User: A phenylalanine sits in a loop of my target, just past an aspartate, where both chains of an antibody Fv meet it. The target is a bacterial type II toxin-antitoxin mRNA interferase toxin of the RelE/StbE family.

Target sequence: MVETPRFRRMFRKHVRRDPALRVRIEQTLHLMSEDAFAPSLATHKLSGDLFGLLACSCGYDCRIISTIEVDDVAQQEVVLLLSIGTHEEVY

Starting Fv: VH: QVQLVQSGAEVKKPGASVKVSCKASGYDLTKSSMHWVRQAPGQGLEWMGYIISSLEIAKYNEKFKGKATMTSDTSASTAYMELSSLRSDDTAVYYCARRHGDTVSFGYWGQGTTVTVSS VL: DIVMTQSPSTLSASVGDRVTITCKASQSISKHLAWYQQKPGKAPKLLISDASSLLSGVPSRFSGSGSGTEFTLTISSLQPDDFATYFCQQRYQIPFTFGQGTKLEIK

This is the structural model for those sequences.
């Protein structure tokens, strides 16, 4: 997985407000690194202005926005982490 | 009211680049994706891709990867599309477009920018 | 890519005629289809979203139907303002492909 600067900023923001979220988010990221479509993630395709992107759950009112890109060098699919936040913040 | 106003027509030589602008008014550019559509002379419409300004990410139709680069300047409420290494078959009208309400269909269009590539 | 095929490519008709344009998708797109009207030198204008939903300000003589792979645009009584090129577009998956267009000409 690859993190964007925006994802890292938003991650720090939310963990500062609620430190208990750090453990849950880190567990979610670990699970995503193994299988981005594991059932407990509730990964789904987004519509509207975010069409073509994915969302998964990182807890109550917590969403991670991602996309799948092809790494030209490795010729493999890579999960790119774009944003994290509440339903209101990401939608 | 939502309005999309594009930059003027361009005449370029093969090998040059061009940057088309699309100034948005009547809404916050960070609240909606901006799409680009081209139409070659006498031809149909082709979706080129979109940019999501709030996430600083663009998604491209595979056909236009490496040809088009989509960017935005949210402080200027303007989206851009740059075409590189222009060829004569890049001659077309280029439109910016935005979805209407809850539909994913393009209800708002710029007036179009004609790019002509001639030797 | 989902291929959108319109028929006919050109349609000649008279004022007052009922006309029907068909759009076929190479796979199911549910109801995620739009119809656009385009006049020479102008940007496309959205007429119908989600296969059958008429946009505000579009004359009621326009209607759309279909789901899955086959869709129709119908103009119940053709008016002079309706001579244009019509495009369908699927919005089911990227890339969002258009049909090749149907040119509606005066007979």
């Amino acid at each position: 997985m690859v993190e964007t600067p925006r994802f890292r900023r938003m991650f720090r923001k939310h963990v500062r407000r609620d430190p208990a979220l750090r453990v849950r988010i880190e567990q979610t990221l670990h699970l995503m690194s193994e299988d981005a479509f594991a059932p407990s993630l509730a990964t789904h395709k987004l519509s509207g202005d975010l069409f073509g992107l994915l969302a998964c759950s990182c807890g109550y009112d917590c969403r991670i926005i991602s996309t799948i890109e092809v790494d030209d060098v490795a010729q493999q699919e890579v999960v790119l982490l774009l944003s994290i936040g509440t339903h209101e913040e990401v939608y | 009211q939502v309005q999309l106003v594009q930059s003027g027509a361009e005449v370029k030589k093969p090998g040059a680049s061009v940057k088309v602008s699309c100034k948005a008014s009547g809404y916050d550019l960070t609240k909606s994706s901006m799409h680009w559509v081209r139409q070659a002379p006498g031809q149909g419409l082709e979706w080129m891709g979109y940019i999501i300004s709030s996430l600083e990410i663009a998604k491209y139709n595979e056909k236009f990867k490496g040809k088009a680069t989509m960017t935005s300047d949210t402080s200027a409420s303007t989206a851009y599309m740059e075409l590189s290494s222009l060829r004569s078959d890049d001659t077309a009208v280029y439109y910016c477009a935005r979805r209407h309400g809850d539909t994913v269909s393009f209800g708002y269009w710029g007036q179009g920018t004609t790019v002509t590539v001639s030797s | 890519d989902i291929v959108m095929t319109q028929s006919p490519s050109t349609l000649s008709a008279s004022v007052g005629d009922r006309v029907t344009i068909t759009c076929k998708a190479s796979q199911s797109i549910s109801k995620h289809l739009a119809w656009y009207q385009q006049k020479p030198g102008k940007a496309p204008k959205l007429l119908i979203s989600d296969a059958s939903s008429l946009l505000s300000g579009v004359p009621s003589r326009f209607s759309g139907s279909g789901s899955g792979t086959e869709f129709t645009l119908t103009i119940s009584s053709l008016q002079p303002d309706d001579f244009a090129t019509y495009f369908c577009q699927q919005r089911y998956q990227i890339p969002f492909t258009f049909g090749q267009g149907t040119k509606l000409e005066i007979k």

How does this design hold the site?

Expert: The structures and binding outcomes here are all predictions, with no measured affinities behind them. Numbering is sequential along each chain and follows no antibody scheme.

Your phenylalanine is target F51, which lies against heavy-chain Y50 and light-chain I94 and F96. The aspartate, target D49, takes hydrogen bonds from heavy-chain S32 and S33 and a salt bridge from heavy-chain R99. Nearby, CDR-H2 covers target leucines L50, L53 and L82 and reaches target R6, T67 and E69.

User: What does heavy-chain I57F do as the first step?

Expert: It is expected to help a great deal, and the variant becomes the running best. Isoleucine at this CDR-H2 position rests only on target L82, whereas phenylalanine spreads over L53, T67, L80 and L82. The broad ring probably covers this largely nonpolar patch more completely. Elsewhere on the heavy chain, E56 gains a salt bridge to target R9 and V104 settles against target F51, while L55 eases away from target R6.

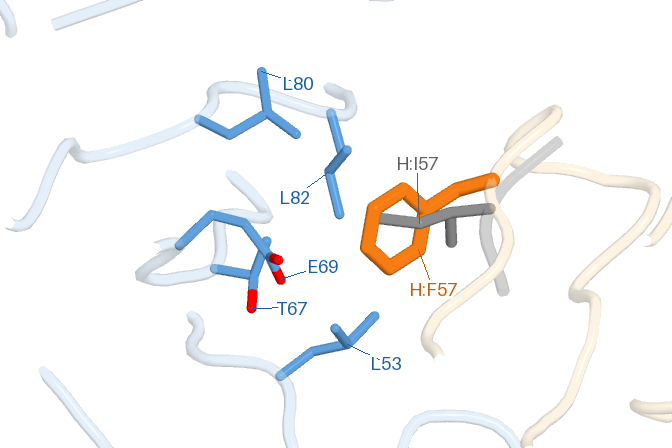
Heavy-chain I57F, with the old side chain in gray, the new one in orange, and target L53, T67, E69, L80 and L82 in blue. The close-ups each come from a single predicted structure, whose polar contacts are dashed; only those that persist from model to model count as bonds in the text.

User: With F57 in place, what about heavy-chain S32T/Y50W/S54R and light-chain Y92F?

Expert: Predicted binding stays about the same, so the running best stands. On the heavy chain, T32 leans on target D49 without serine's hydrogen bond. W50 keeps the bond to the backbone of target F51 but shifts its packing to target L50 and L53. R54 keeps its backbone bond to target R6, adds one to the backbone of target V90, and lies against target Y91. Light-chain position 92 grazes target F51 either way. Gains and losses may be cancelling out.

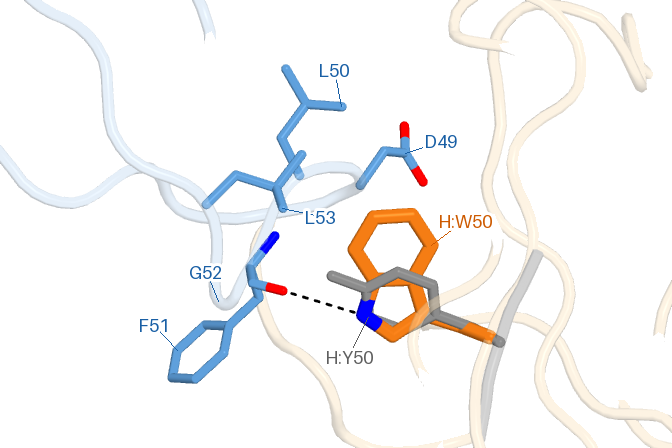
Heavy-chain Y50W beside target D49, L50, F51, G52 and L53.

User: How does heavy-chain S32K/I52Y fare?

Expert: It is neither a better nor a poorer predicted binder, and it is not kept. Lysine in CDR-H1 gives up the hydrogen bond to target D49 and hardly reaches it, despite their opposite charges. Tyrosine in CDR-H2 retains isoleucine's contact with target L50 and extends to D49, while heavy-chain L55 also closes on L50. The added packing may make up for the lost bond.

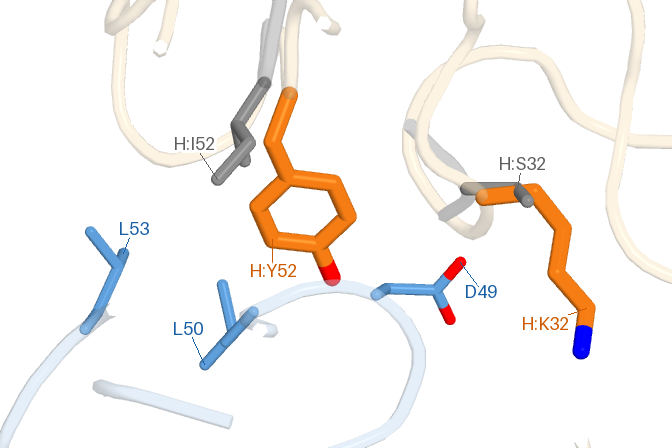
Heavy-chain S32K/I52Y with target D49, L50 and L53.

User: And heavy-chain I52W?

Expert: This substitution is expected to hurt badly, so isoleucine stays. I52 sits against target L50, but the tryptophan variant has no reliably modelled position on the target, so its contacts cannot be read. Since tyrosine is tolerated here alongside S32K, the trouble may be the size and shape of tryptophan's fused rings.

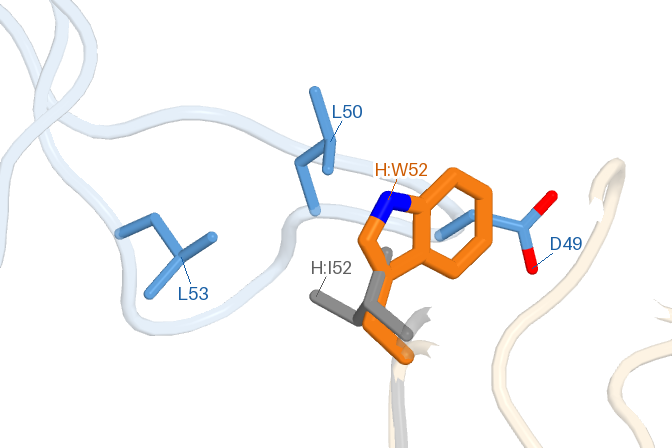
Heavy-chain I52W with target D49, L50 and L53.

User: What happens with heavy-chain S33G?

Expert: It gives a poorer predicted binder and is dropped. This CDR-H1 serine nestles against target D49 and hydrogen-bonds to it through both backbone and side chain. Glycine leaves only a faint touch, plausibly because it removes the hydroxyl and loosens the backbone. Heavy-chain E56 gains a salt bridge to target R6, and heavy-chain K59 a bond to the backbone of target I68, but these do not compensate.

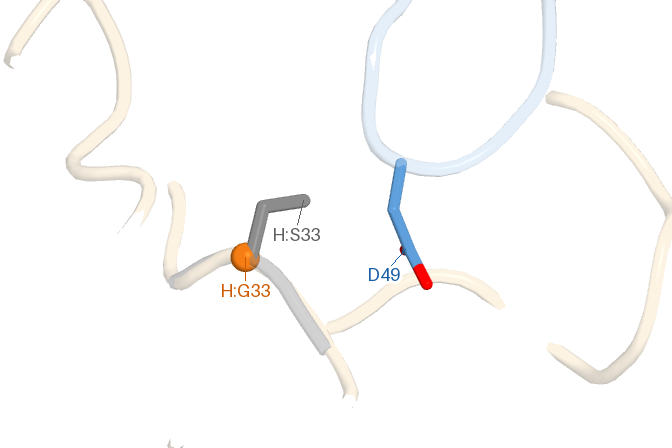
Heavy-chain S33G next to target D49.

User: What about heavy-chain S32N/R99H?

Expert: Little change is expected, and the running best stays as it is. Heavy-chain N32 touches target D49 in place of hydrogen-bonding to it. In CDR-H3, histidine lies against target G48 and D49 as arginine does, but exchanges the salt bridge for hydrogen bonds to the aspartate's side chain and backbone. This suggests that well-placed hydrogen bonds can stand in for the charge pair.

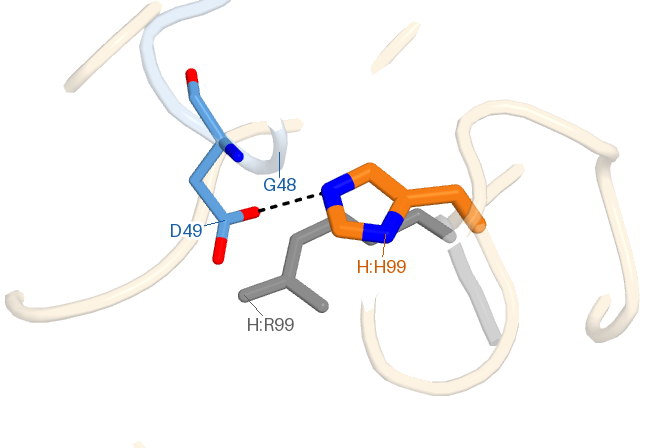
Heavy-chain R99H with target G48 and D49.

User: How does the step with heavy-chain S33A/F57L turn out?

Expert: The result is a far poorer predicted binder, and it is set aside. The modelled complex is too uncertain to show new contacts. Alanine lacks the hydroxyl that bonds to target D49, and leucine offers less surface than the ring lying over target L53, T67, L80 and L82. Either loss could matter, and this step cannot separate them.

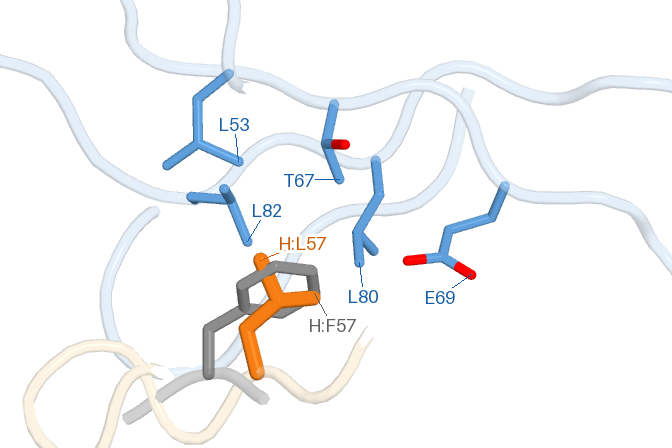
Heavy-chain F57L with target L53, T67, E69, L80 and L82.

User: What comes of heavy-chain I52L/L55P/R99N with light-chain I94W?

Expert: Together they are expected to hurt greatly, and none is carried forward. In the running best, heavy-chain I52 meets target L50, heavy-chain L55 skims the leucine patch, heavy-chain R99 pairs with target D49, and light-chain I94 rests on target F51. The variant cannot be placed with confidence. Proline might distort CDR-H2, asparagine cannot form the salt bridge, and tryptophan might crowd F51, but no single cause is established.

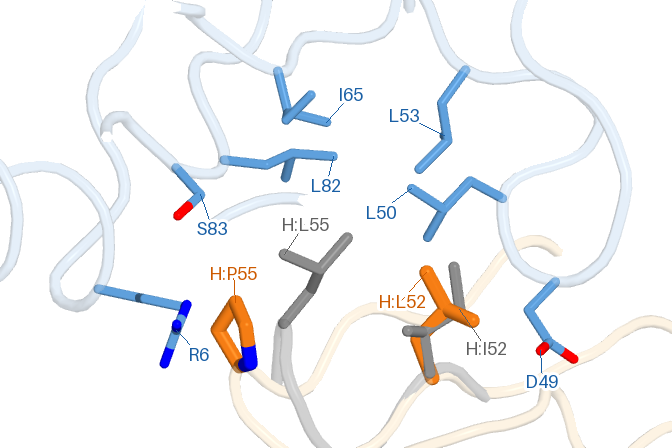
Heavy-chain I52L/L55P laid onto the earlier design's pose, with target R6, D49, L50, L53, I65, L82 and S83.

User: And heavy-chain L55Q/K59H with light-chain R91F/Y92T?

Expert: The prediction is about level with the running best, which remains in place. Where leucine makes only glancing contacts, heavy-chain Q55 presses on target L50 and hydrogen-bonds to target S83 and the backbone of V90. Heavy-chain E56 also gains packing and a salt bridge with target R6.

Against that, heavy-chain H59 loses lysine's hydrogen bond to target T67 and salt bridge to E69, and heavy-chain S32 loses its bond to target D49. Both light-chain positions stay at the fringe of target F51. It looks like an even trade of polar contacts.

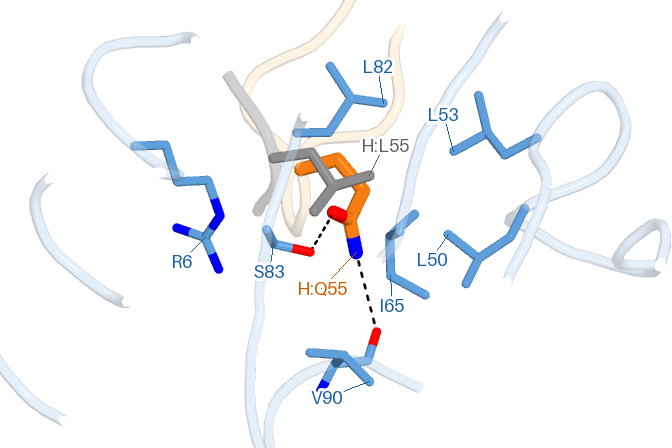
Heavy-chain L55Q among target R6, L50, L53, I65, L82, S83 and V90.

User: What does heavy-chain D102Y do?

Expert: It makes a much poorer predicted binder and is not kept. The CDR-H3 aspartate only brushes target G48, and tyrosine finds no consistent contact with the target. Heavy-chain K59 also loses its hydrogen bond to target T67, but the contacts do not explain so large a drop. An effect on the loop's shape or charge is possible.

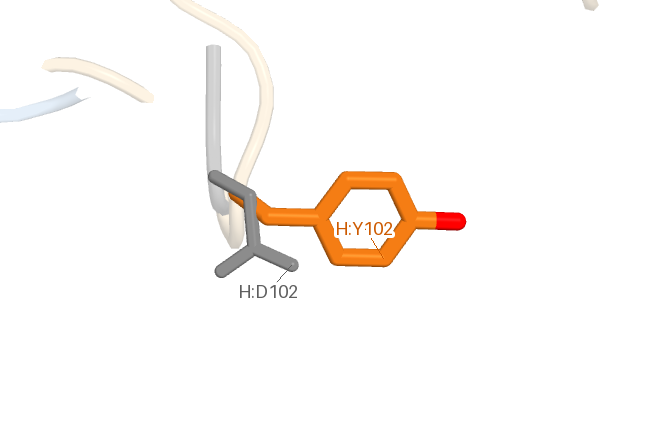
Heavy-chain D102Y, with no target residue near enough to be drawn.

User: How about heavy-chain I52L/F57L/V104W with light-chain Y92R?

Expert: Expect this set to hurt severely, leaving the running best unchanged. It alters the heavy-chain side chains that meet target L50, the patch around target L80 and L82, and target F51, along with a light-chain residue at the edge of F51. No dependable arrangement of the complex emerges. I52L and F57L each appear in another much poorer variant, which casts suspicion on both, though neither is tested alone.

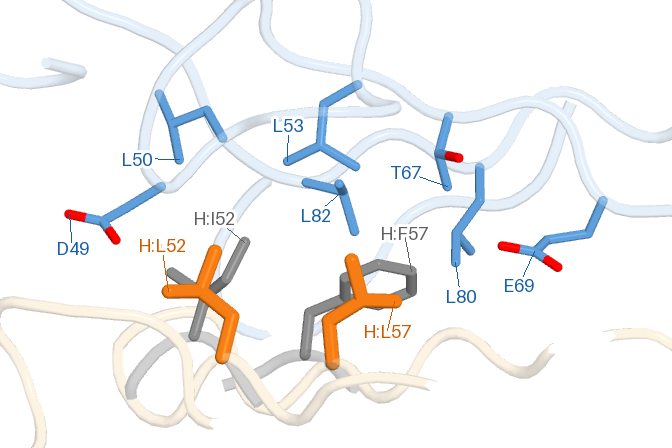
Heavy-chain I52L/F57L with target D49, L50, L53, T67, E69, L80 and L82.

User: What is the outcome for heavy-chain S33N/L55D?

Expert: This is a far poorer predicted binder, so it is discarded. Its placement on the target is unresolved, leaving only inference. Asparagine may not fit where serine bonds closely to target D49. Aspartate would bring a charge near target L50, L53, I65 and L82, which may cost more than the neutral glutamine tolerated there earlier.

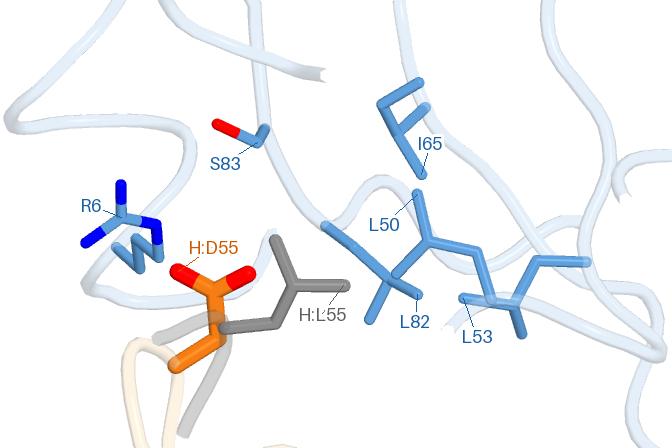
Heavy-chain L55D laid onto the earlier design's pose, with target R6, L50, L53, I65, L82 and S83.

User: And heavy-chain S54L?

Expert: It is expected neither to help nor to hurt, and serine stays. This CDR-H2 position bonds to target R6 through its backbone, so the bond survives with leucine, as it does with arginine. Leucine adds packing against R6, while heavy-chain S32 loses its hydrogen bond to target D49. The side chain at position 54 seems fairly free to vary.

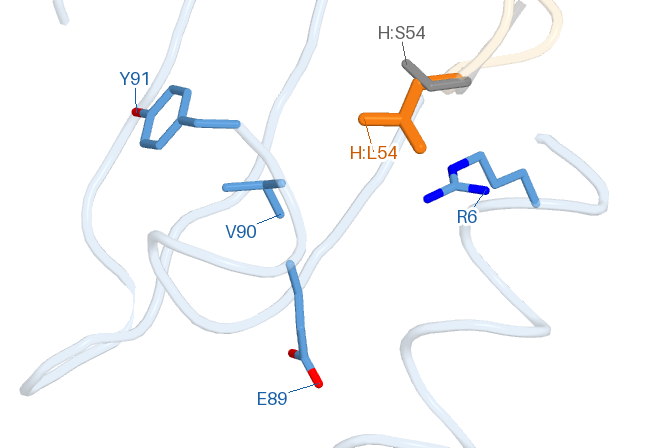
Heavy-chain S54L with target R6, E89, V90 and Y91.

User: What about heavy-chain S32H with light-chain R91G?

Expert: The pair yields a better predicted binder, which becomes the running best. Histidine keeps a hydrogen bond to target D49 and also packs against it, a combination that threonine, lysine and asparagine do not achieve here. Light-chain position 91 only grazes target F51 before and after, though removing a long, charged side chain could affect CDR-L3. Histidine offers the more visible explanation, but the credit belongs to the pair.

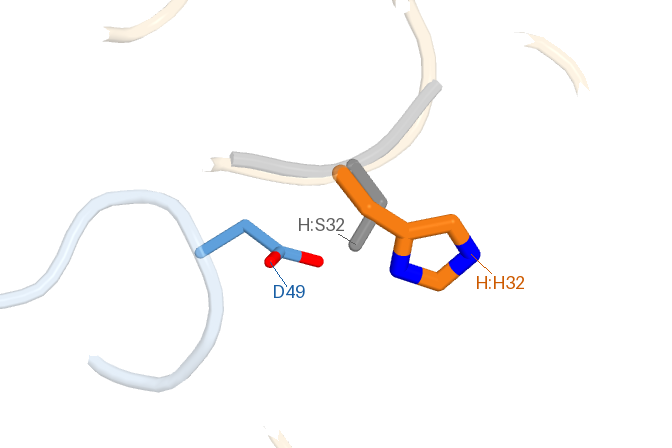
Heavy-chain S32H next to target D49.

User: On that background, what does heavy-chain D102E with light-chain Q93E/I94L/F96L do?

Expert: This step is expected to help, and all its substitutions join the running best. Light-chain L94 keeps the contact with target F51 and extends to G52, while light-chain L96 retains only a slight touch on F51 where phenylalanine packs against it. Light-chain E93 remains marginal to target F51, as heavy-chain E102 does to target G48. Heavy-chain K59 gains a bond to the backbone of target I68. CDR-L3 may fit the target loop better, but no substitution is isolated.

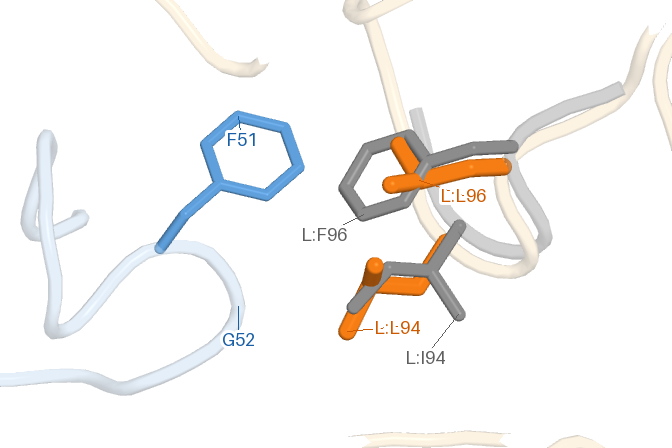
Light-chain I94L/F96L with target F51 and G52.

User: Which design ranks highest overall?

Expert: The one carrying heavy-chain S32H/I57F/D102E and light-chain R91G/Q93E/I94L/F96L. It is a far better predicted binder than the start, with a confidently modelled interface. Heavy-chain E56 pairs with target R6 and R9. In the heavy-chain framework, K65 forms a salt bridge with target E69, while E62 sits near the like charge of target D72.

Its sequence: VH: QVQLVQSGAEVKKPGASVKVSCKASGYDLTKHSMHWVRQAPGQGLEWMGYIISSLEFAKYNEKFKGKATMTSDTSASTAYMELSSLRSDDTAVYYCARRHGETVSFGYWGQGTTVTVSS VL: DIVMTQSPSTLSASVGDRVTITCKASQSISKHLAWYQQKPGKAPKLLISDASSLLSGVPSRFSGSGSGTEFTLTISSLQPDDFATYFCQQGYELPLTFGQGTKLEIK

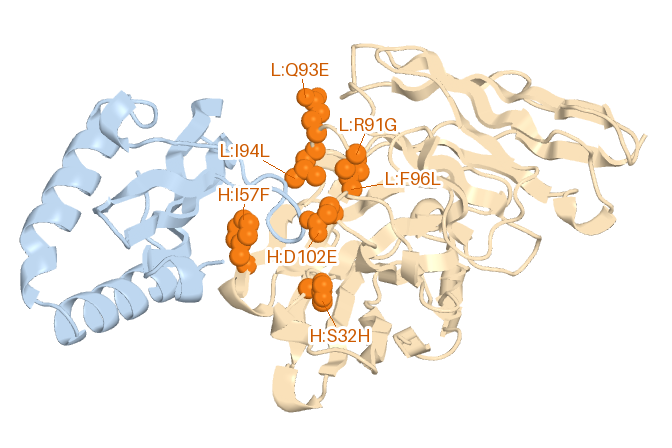
The whole final complex, with the target pale blue, the binder pale orange, and side chains that differ from the start as orange spheres.

User: So what does this target want from a binder?

Expert: Most clearly, the predictions favor phenylalanine at heavy-chain 57, spread across target L53, T67, L80 and L82. Around target D49 they favor hydrogen-bond donors on the heavy chain: serine at 33, arginine or possibly histidine at 99, and probably histidine at 32. Target L50 and F51 appear to suit nonpolar contact from heavy-chain Y50, I52 and V104 and an aliphatic residue at light-chain 94. At the edges, heavy-chain E56 and K59 supply complementary charges, while heavy-chain 54 tolerates variety.

On the heavy chain, the predictions argue against glycine at 33, tryptophan at 52, and tyrosine in place of an acidic residue at 102. Leucine at 52 or 57, alanine or asparagine at 33, and proline or aspartate at 55 also warrant caution, though that evidence comes only from combined substitutions.